# A minibinder on the surface of a bacterial DNA methyltransferase

The surface covered in this design run was a patch of helices and bordering loops on a bacterial methylated-DNA--[protein]-cysteine S-methyltransferase, a DNA repair protein. The helices offered mostly small polar and aliphatic side chains, while the loops held the charged ones.

Target sequence: MKNTPKTNFQSTVYAVVSSIPKGCVATYGQVAALAGRPGAARAVGTCMSSNKDTKTVPCHRVVASNGTLAGYAYGEGLSTKKKLLQKEGVSFKLNGTTVDLAVSQWKPKGR

Starting binder, 90 residues: SREEKIAELRKLLDEAAAKLKAEHPEFGDEIVKDQYKLFDAVVKGNDEKAQQRFFAKLFNKMRDAGASNEETVAYLERIIGLFDILDAPQ

The predicted pose of the binder on its target:
């Protein structure tokens, strides 16, 4: 059964997140802007919690604007998200829980 | 019928591709070359994961070809919207 309210925005968000390279992260606000709706970071968060295919849509690569991990619906939650990001080469600040966005934030091609 | 919807979707995708090539010859050819392969995969499977992969690949190809974010989102949203034809009542 197809979800009729599966919006162009949700599909666009999944396309954007699928494009985040291994070793990089994007913020919820960055994803929202790349998906054409700057300011829709909360709606991006809802899309991430609804994602059922983490291999195709690596929602663990989406973090808060201050680099904190915010949430993760799979495995042992934030512990699993941190382990995935560390395995991929994402840099963390000295506190060990906050991503160093200056080093690891995705800079997509194009304008 | 589903076959009629697929034919209509193909026609509309062809028109969208032609418009992209006309407006942006510098990247439109690259985008269009792969659309038919991806379309066939989506249509055969009617699989939400295949559709999601199609849209992600389209996003990446537009950005890699140098399209702006605005151009990429506009084309991607048009293409995503066309796939609703497969779910419309006959």
């Amino acid at each position: 059964m197809k979800n009729t309210p599966k919006t162009n925005f949700q599909s666009t968000v999944y396309a954007v997140v699928s494009s985040i390279p291994k070793g990089c992260v994007a913020t919820y606000g960055q994803v929202a802007a790349l998906a054409g709706r700057p300011g829709a970071a909360r709606a991006v968060g809802t899309c991430m919690s609804s994602n059922k295919d983490t291999k195709t849509v690596p929602c663990h690569r989406v973090v808060a604007s201050n680099g904190t991990l915010a949430g993760y619906a799979y495995g042992e939650g934030l512990s699993t998200k941190k382990k995935l990001l560390q395995k991929e080469g994402v840099s963390f600040k000295l506190n060990g829980t906050t991503v160093d966005l200056a080093v690891s934030q995705w800079k997509p091609k194009g304008r | 019928s589903r076959e009629e919807k697929i034919a209509e979707l193909r026609k509309l995708l062809d028109e969208a591709a032609a418009k992209l090539k006309a407006e942006h010859p510098e990247f439109g050819d690259e985008i269009v070359k792969d659309q038919y392969k991806l379309f066939d995969a989506v249509v055969k499977g009617n699989d939400e994961k295949a559709q999601q992969r199609f849209f992600a690949k389209l996003f990446n190809k537009m950005r890699d070809a140098g399209a702006s974010n605005e151009e990429t989102v506009a084309y991607l949203e048009r293409i995503i919207g066309l796939f609703d034809i497969l779910d419309a009542p006959q």

On the target, one helical stretch presented N8, S11, T12, Y14, A15, V16, S18 and S19, and another presented A33, L34 and A35. The loops added, among others, G36, D53, T56, W106 and K109.

All structures and binding effects here were computed rather than measured, and they may be mistaken. At each step a script edited the parent sequence, meaning the best design so far. The starting binder could not be placed on the target with confidence.

## Helices 3 and 4 and the loop between them

The first step made N69->M in binder helix 4, and the modeled complex suggested looser binding than with the parent sequence. A polar amide gave way to a longer, nonpolar side chain. Neither version had a reliable pose, so no contact could account for the decline. N69 stayed.

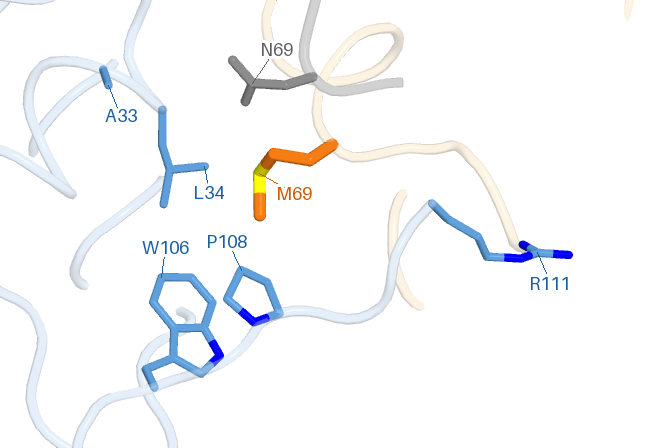
N69->M, with the old side chain in gray, the new one in orange, and target residues A33, L34, W106, P108 and R111 in blue. Throughout, dashed lines are the polar contacts of just the one model drawn; a bond that most other predictions lack is treated as absent in the text.

V73->T, one turn along the same helix, was evaluated next, and the prediction was unfavorable. Threonine has nearly the shape of valine but carries a hydroxyl in place of a methyl group. Polarity may have been unwelcome here, although both placements were too uncertain to tell. The edit was dropped.

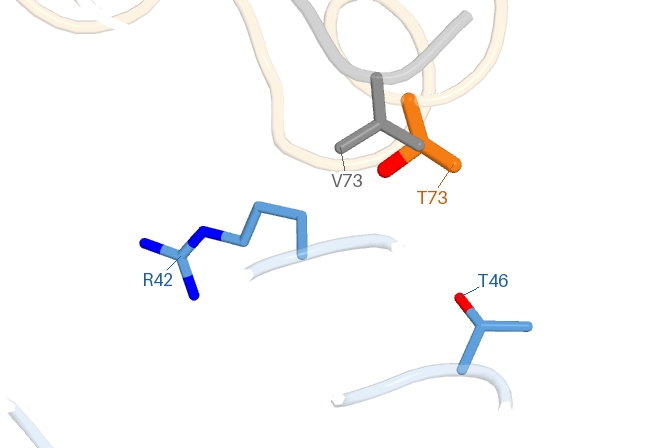
V73->T with target R42 and T46, the old binder laid onto the new pose.

With V73->I, the predicted interface was about as good as that of the parent sequence. Isoleucine kept the branched, hydrophobic character and added one carbon, which seemed to be tolerated. The binder still had no settled position, and valine was retained.

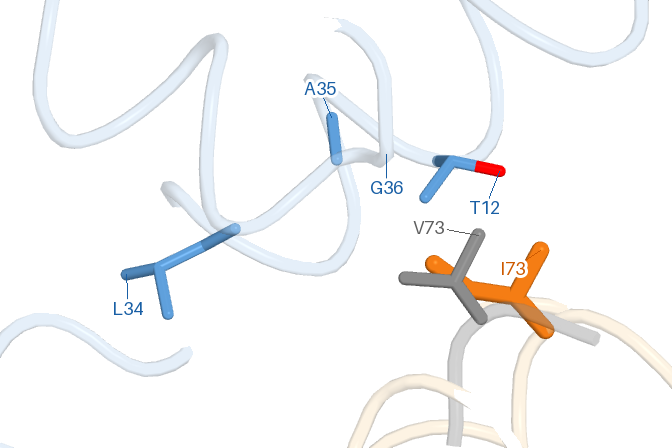
V73->I with target T12, L34, A35 and G36.

Modeling suggested that A56->P, in binder helix 3, loosened binding. There were no dependable contacts to compare, but proline lacks the backbone NH needed for helical hydrogen bonding and could have distorted the helix. A56 stayed.

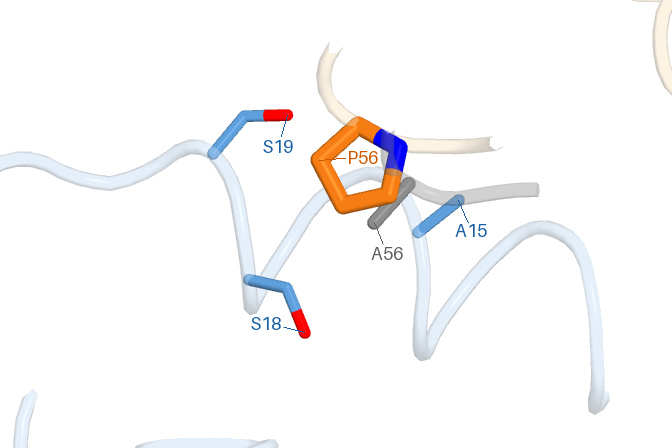
A56->P with target A15, S18 and S19.

For R63->I, near the end of helix 3, the computed call was unfavorable. A long, positively charged hydrogen-bond donor became a shorter, branched hydrocarbon. With neither design docked convincingly, the cause remained open, and arginine was kept.

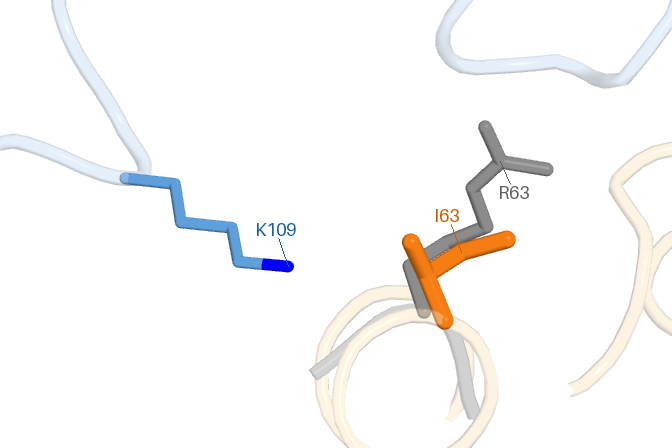
R63->I with target K109, the old binder laid onto the new pose.

A67->V, in the binder loop between helices 3 and 4, gave an interface predicted to be worse than that of the parent sequence. A branched side chain may have suited the turn less well, but neither model was firm enough to show it. The edit was discarded.

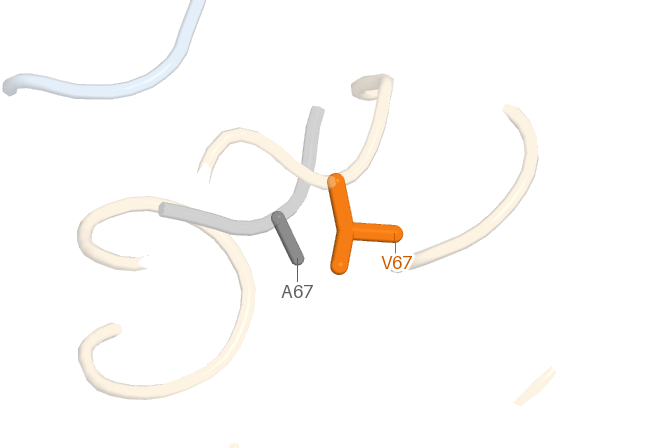
A67->V, with no target residue close enough to be drawn.

The modeled complex suggested that F55->Y, in helix 3, tightened binding, and the edit was carried forward. The F55 design had no trustworthy pose, whereas the Y55 design settled onto the target with the tyrosine just grazing target A15. So light a contact did not explain the gain. The added hydroxyl may have suited a partly exposed position better than a bare aromatic ring did.

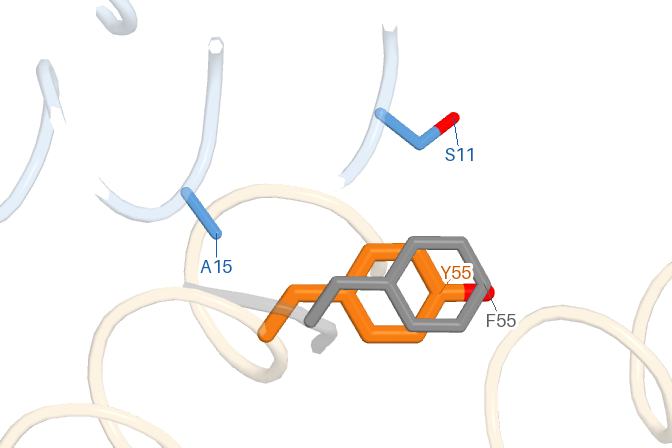
F55->Y with target S11 and A15.

## The target's helical face and flanking loops

F59->A and R63->A were evaluated together in helix 3, and the prediction was strongly unfavorable. In the parent sequence, the F59 ring had rested against target V16, S19, L34 and W106, a largely hydrophobic group well suited to an aromatic side chain. Binder R63 had lain along target K109 and hydrogen-bonded to its backbone. With both cut back to methyl groups, the binder lost its defined pose. The pair was rejected, and this step could not divide the blame between them.

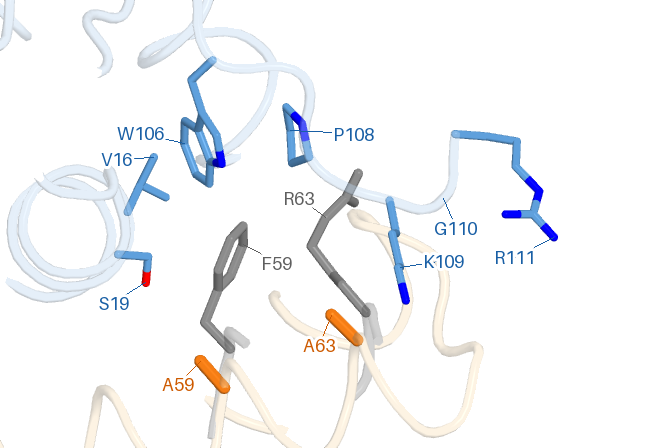
F59->A and R63->A with target V16, S19, W106 and P108 through R111, the variant laid onto the earlier design's pose.

For L76->P with E77->L, both in helix 4, the predicted interface was far worse than that of the parent sequence. Binder L76 had packed against target T12, while E77 had only brushed target N8, T12 and A35. The variant could not be placed reliably. A proline within the helix was a plausible cause, but the leucine at 77 might also have contributed. Neither edit was kept.

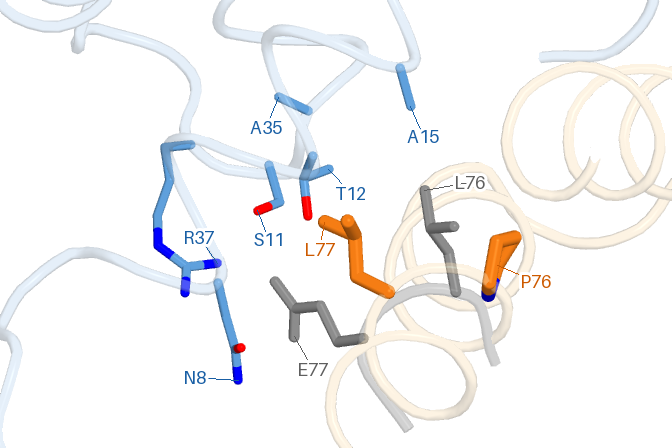
L76->P and E77->L with target N8, S11, T12, A15, A35 and R37, the variant laid onto the earlier design's pose.

The model suggested that K49->R, early in helix 3, weakened binding. The lysine had sat against target D53, an acidic loop residue, and with arginine the pose became uncertain. Since both side chains are positive, the difference may have lain in fitting the broad guanidinium group where a compact amine had been. K49 stayed.

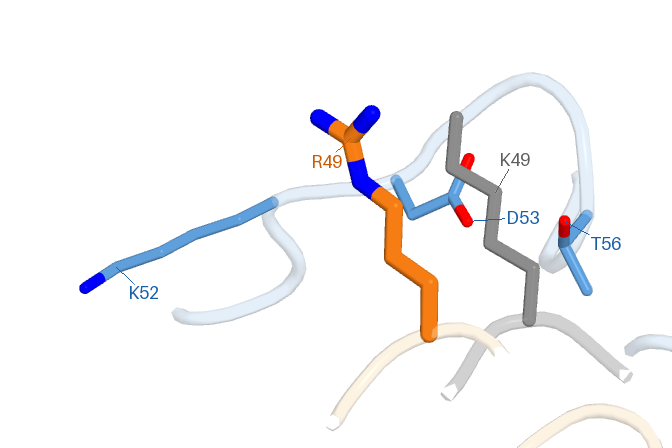
K49->R with target K52, D53 and T56.

R63->Q was evaluated alone, and the computed call was strongly unfavorable. Arginine had supplied both packing and a backbone hydrogen bond at target K109, while the glutamine variant had no dependable placement and was dropped. Glutamine can donate hydrogen bonds too, but it is shorter and uncharged. Together with the earlier isoleucine result, this suggested that the position needed arginine's reach, its charge, or both.

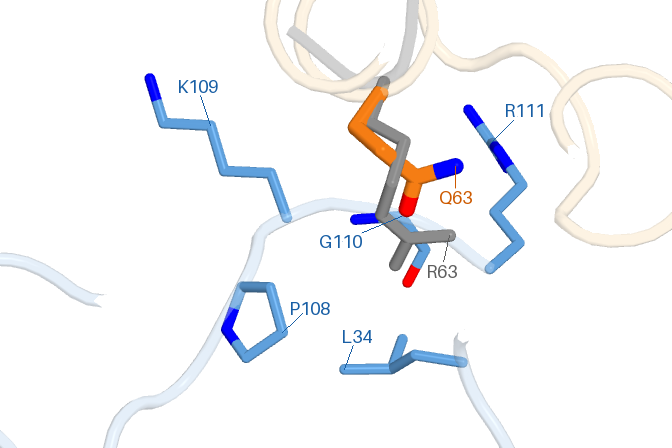
R63->Q with target L34 and P108 through R111.

Combining R63->Q with V73->D gave a far worse predicted interface than the parent sequence had. Besides the R63 contact with target K109, this step changed a valine that had nestled against target A35 and G36, and no clear pose remained. Those small residues offer little to compensate a carboxylate. However, R63->Q had been very damaging alone, so the aspartate's share was unknown. Both edits were discarded.

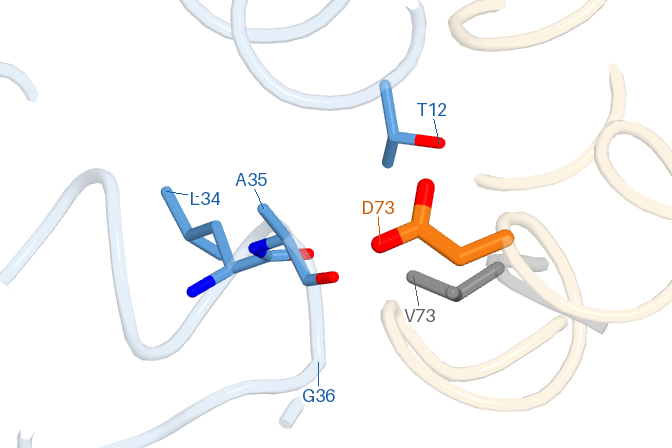
V73->D with target T12, L34, A35 and G36, the variant laid onto the earlier design's pose.

## Around target N8 and T12

The modeled complex suggested that E77->Q tightened binding greatly, and this variant became the parent sequence. Where glutamate had made only glancing contact, binder Q77 packed against target N8 and T12, with a backbone hydrogen bond to N8 and a further hydrogen bond to T12. A neutral amide can both donate and accept hydrogen bonds and is cheaper to remove from water than a carboxylate, which probably suited this polar, uncharged spot.

Some packing disappeared along helix 3: binder A56 against target S18, binder F59 against target W106, and binder N60 against target S19. The gain at position 77 apparently outweighed those losses.

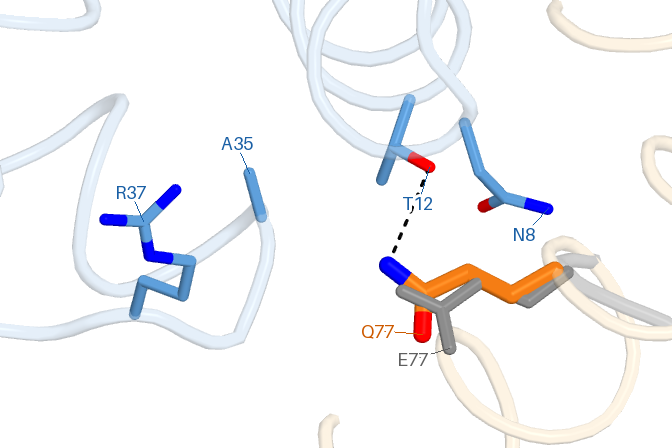
E77->Q with target N8, T12, A35 and R37.

## Helix 2 and the end of helix 3

L38->M in binder helix 2 and A65->G in helix 3 were evaluated together, and the prediction was favorable, so both were carried forward. Neither position held a lasting contact with the target before or after. Elsewhere, binder N69 lost its hydrogen bond to the backbone of target A33, and in the new model it bonded to the backbone of target L34. The contacts did not explain the improvement. A small adjustment of the binder's own fold was possible, but neither edit could be credited separately.

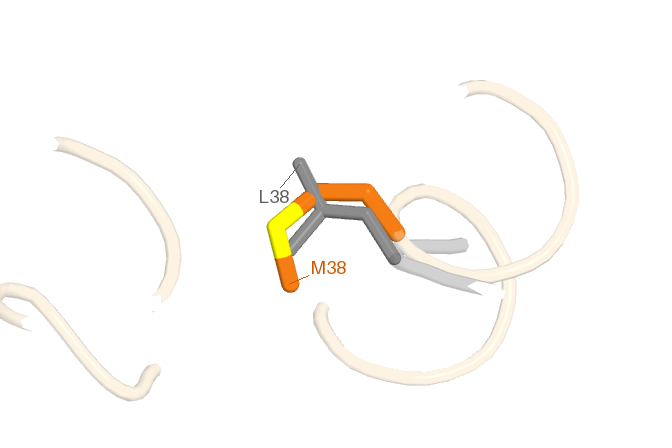
L38->M, with no target residue near enough to be drawn.

## Facing target A35, V16 and T12

With V73->W, the predicted interface was far worse than that of the parent sequence. Valine had fitted against target A35, and tryptophan left the binder without a credible pose, so V73 stayed. The large indole probably did not fit where the two proteins came close. Given that isoleucine had been neutral and threonine worse in the starting binder, the position seemed to prefer a modestly sized hydrophobic side chain.

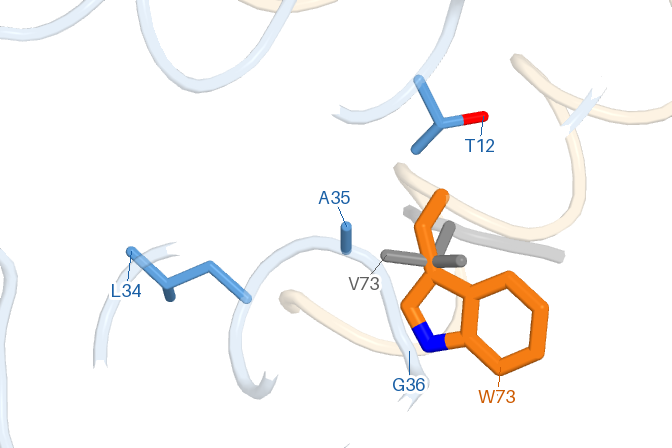
V73->W with target T12, L34, A35 and G36.

Modeling suggested that F59->Q with L76->I loosened binding greatly. Binder F59 had covered target V16 and S19, and binder L76 had leaned on target T12, but the variant no longer docked with confidence. Glutamine removed a broad nonpolar surface, while isoleucine moved the side-chain branch next to the backbone, where it suits a helix less well. Either could have mattered, and neither was kept.

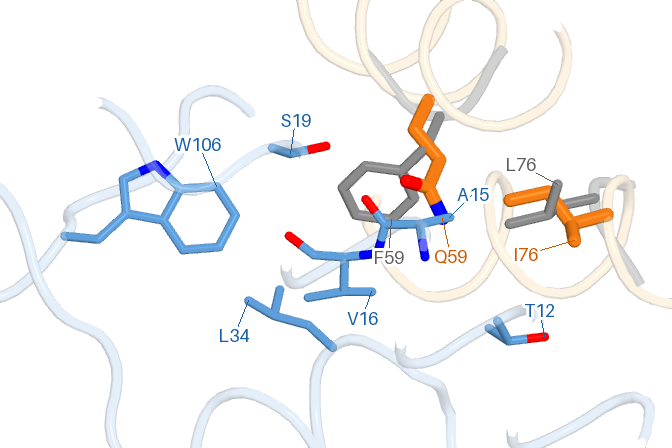
F59->Q and L76->I with target T12, A15, V16, S19, L34 and W106.

## The whole interface

The best design carried L38->M, F55->Y, A65->G and E77->Q. It was predicted to bind far better than the starting binder, and its interface was modeled with confidence.

Final binder sequence: SREEKIAELRKLLDEAAAKLKAEHPEFGDEIVKDQYKMFDAVVKGNDEKAQQRFYAKLFNKMRDGGASNEETVAYLQRIIGLFDILDAPQ

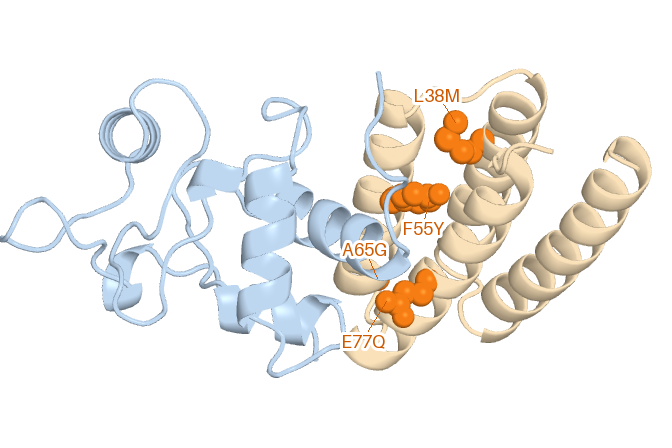
The whole final complex, with the target in pale blue, the binder in pale orange, and side chains that differ from the start as orange spheres.

The predictions favored a binder that met this target with helices 3 and 4, combining nonpolar packing with hydrogen bonds. On helix 3, they favored lysine at 49 against target D53, tyrosine at 55, which ended up against target S11, and arginine at 63 reaching the backbone of target K109. Binder F59 supplied an aromatic surface over target V16 and S19, although it was never edited alone. Binder Q52 bonded to the backbone of target S11 and lay against Y14 and T56, while binder N60 bonded to target S19. No alternatives were tried at 52 or 60.

On helix 4, the largest predicted gain came from a neutral amide in place of an acid at 77, facing target N8 and T12. The predictions also favored a compact hydrophobic residue at 73 against target A35, and asparagine over methionine at 69 beside target L34. Binder L76 and I80 added aliphatic packing, the former on target T12 and the latter on target N8 and S11, though their individual importance was not isolated.

The models argued against replacing R63 with a shorter, neutral residue, putting bulk or polarity at 73, and treating lysine and arginine as interchangeable at 49. Designs that placed proline in either contact helix or gave up the ring at 59 also fared worse, though most of that evidence came from paired edits.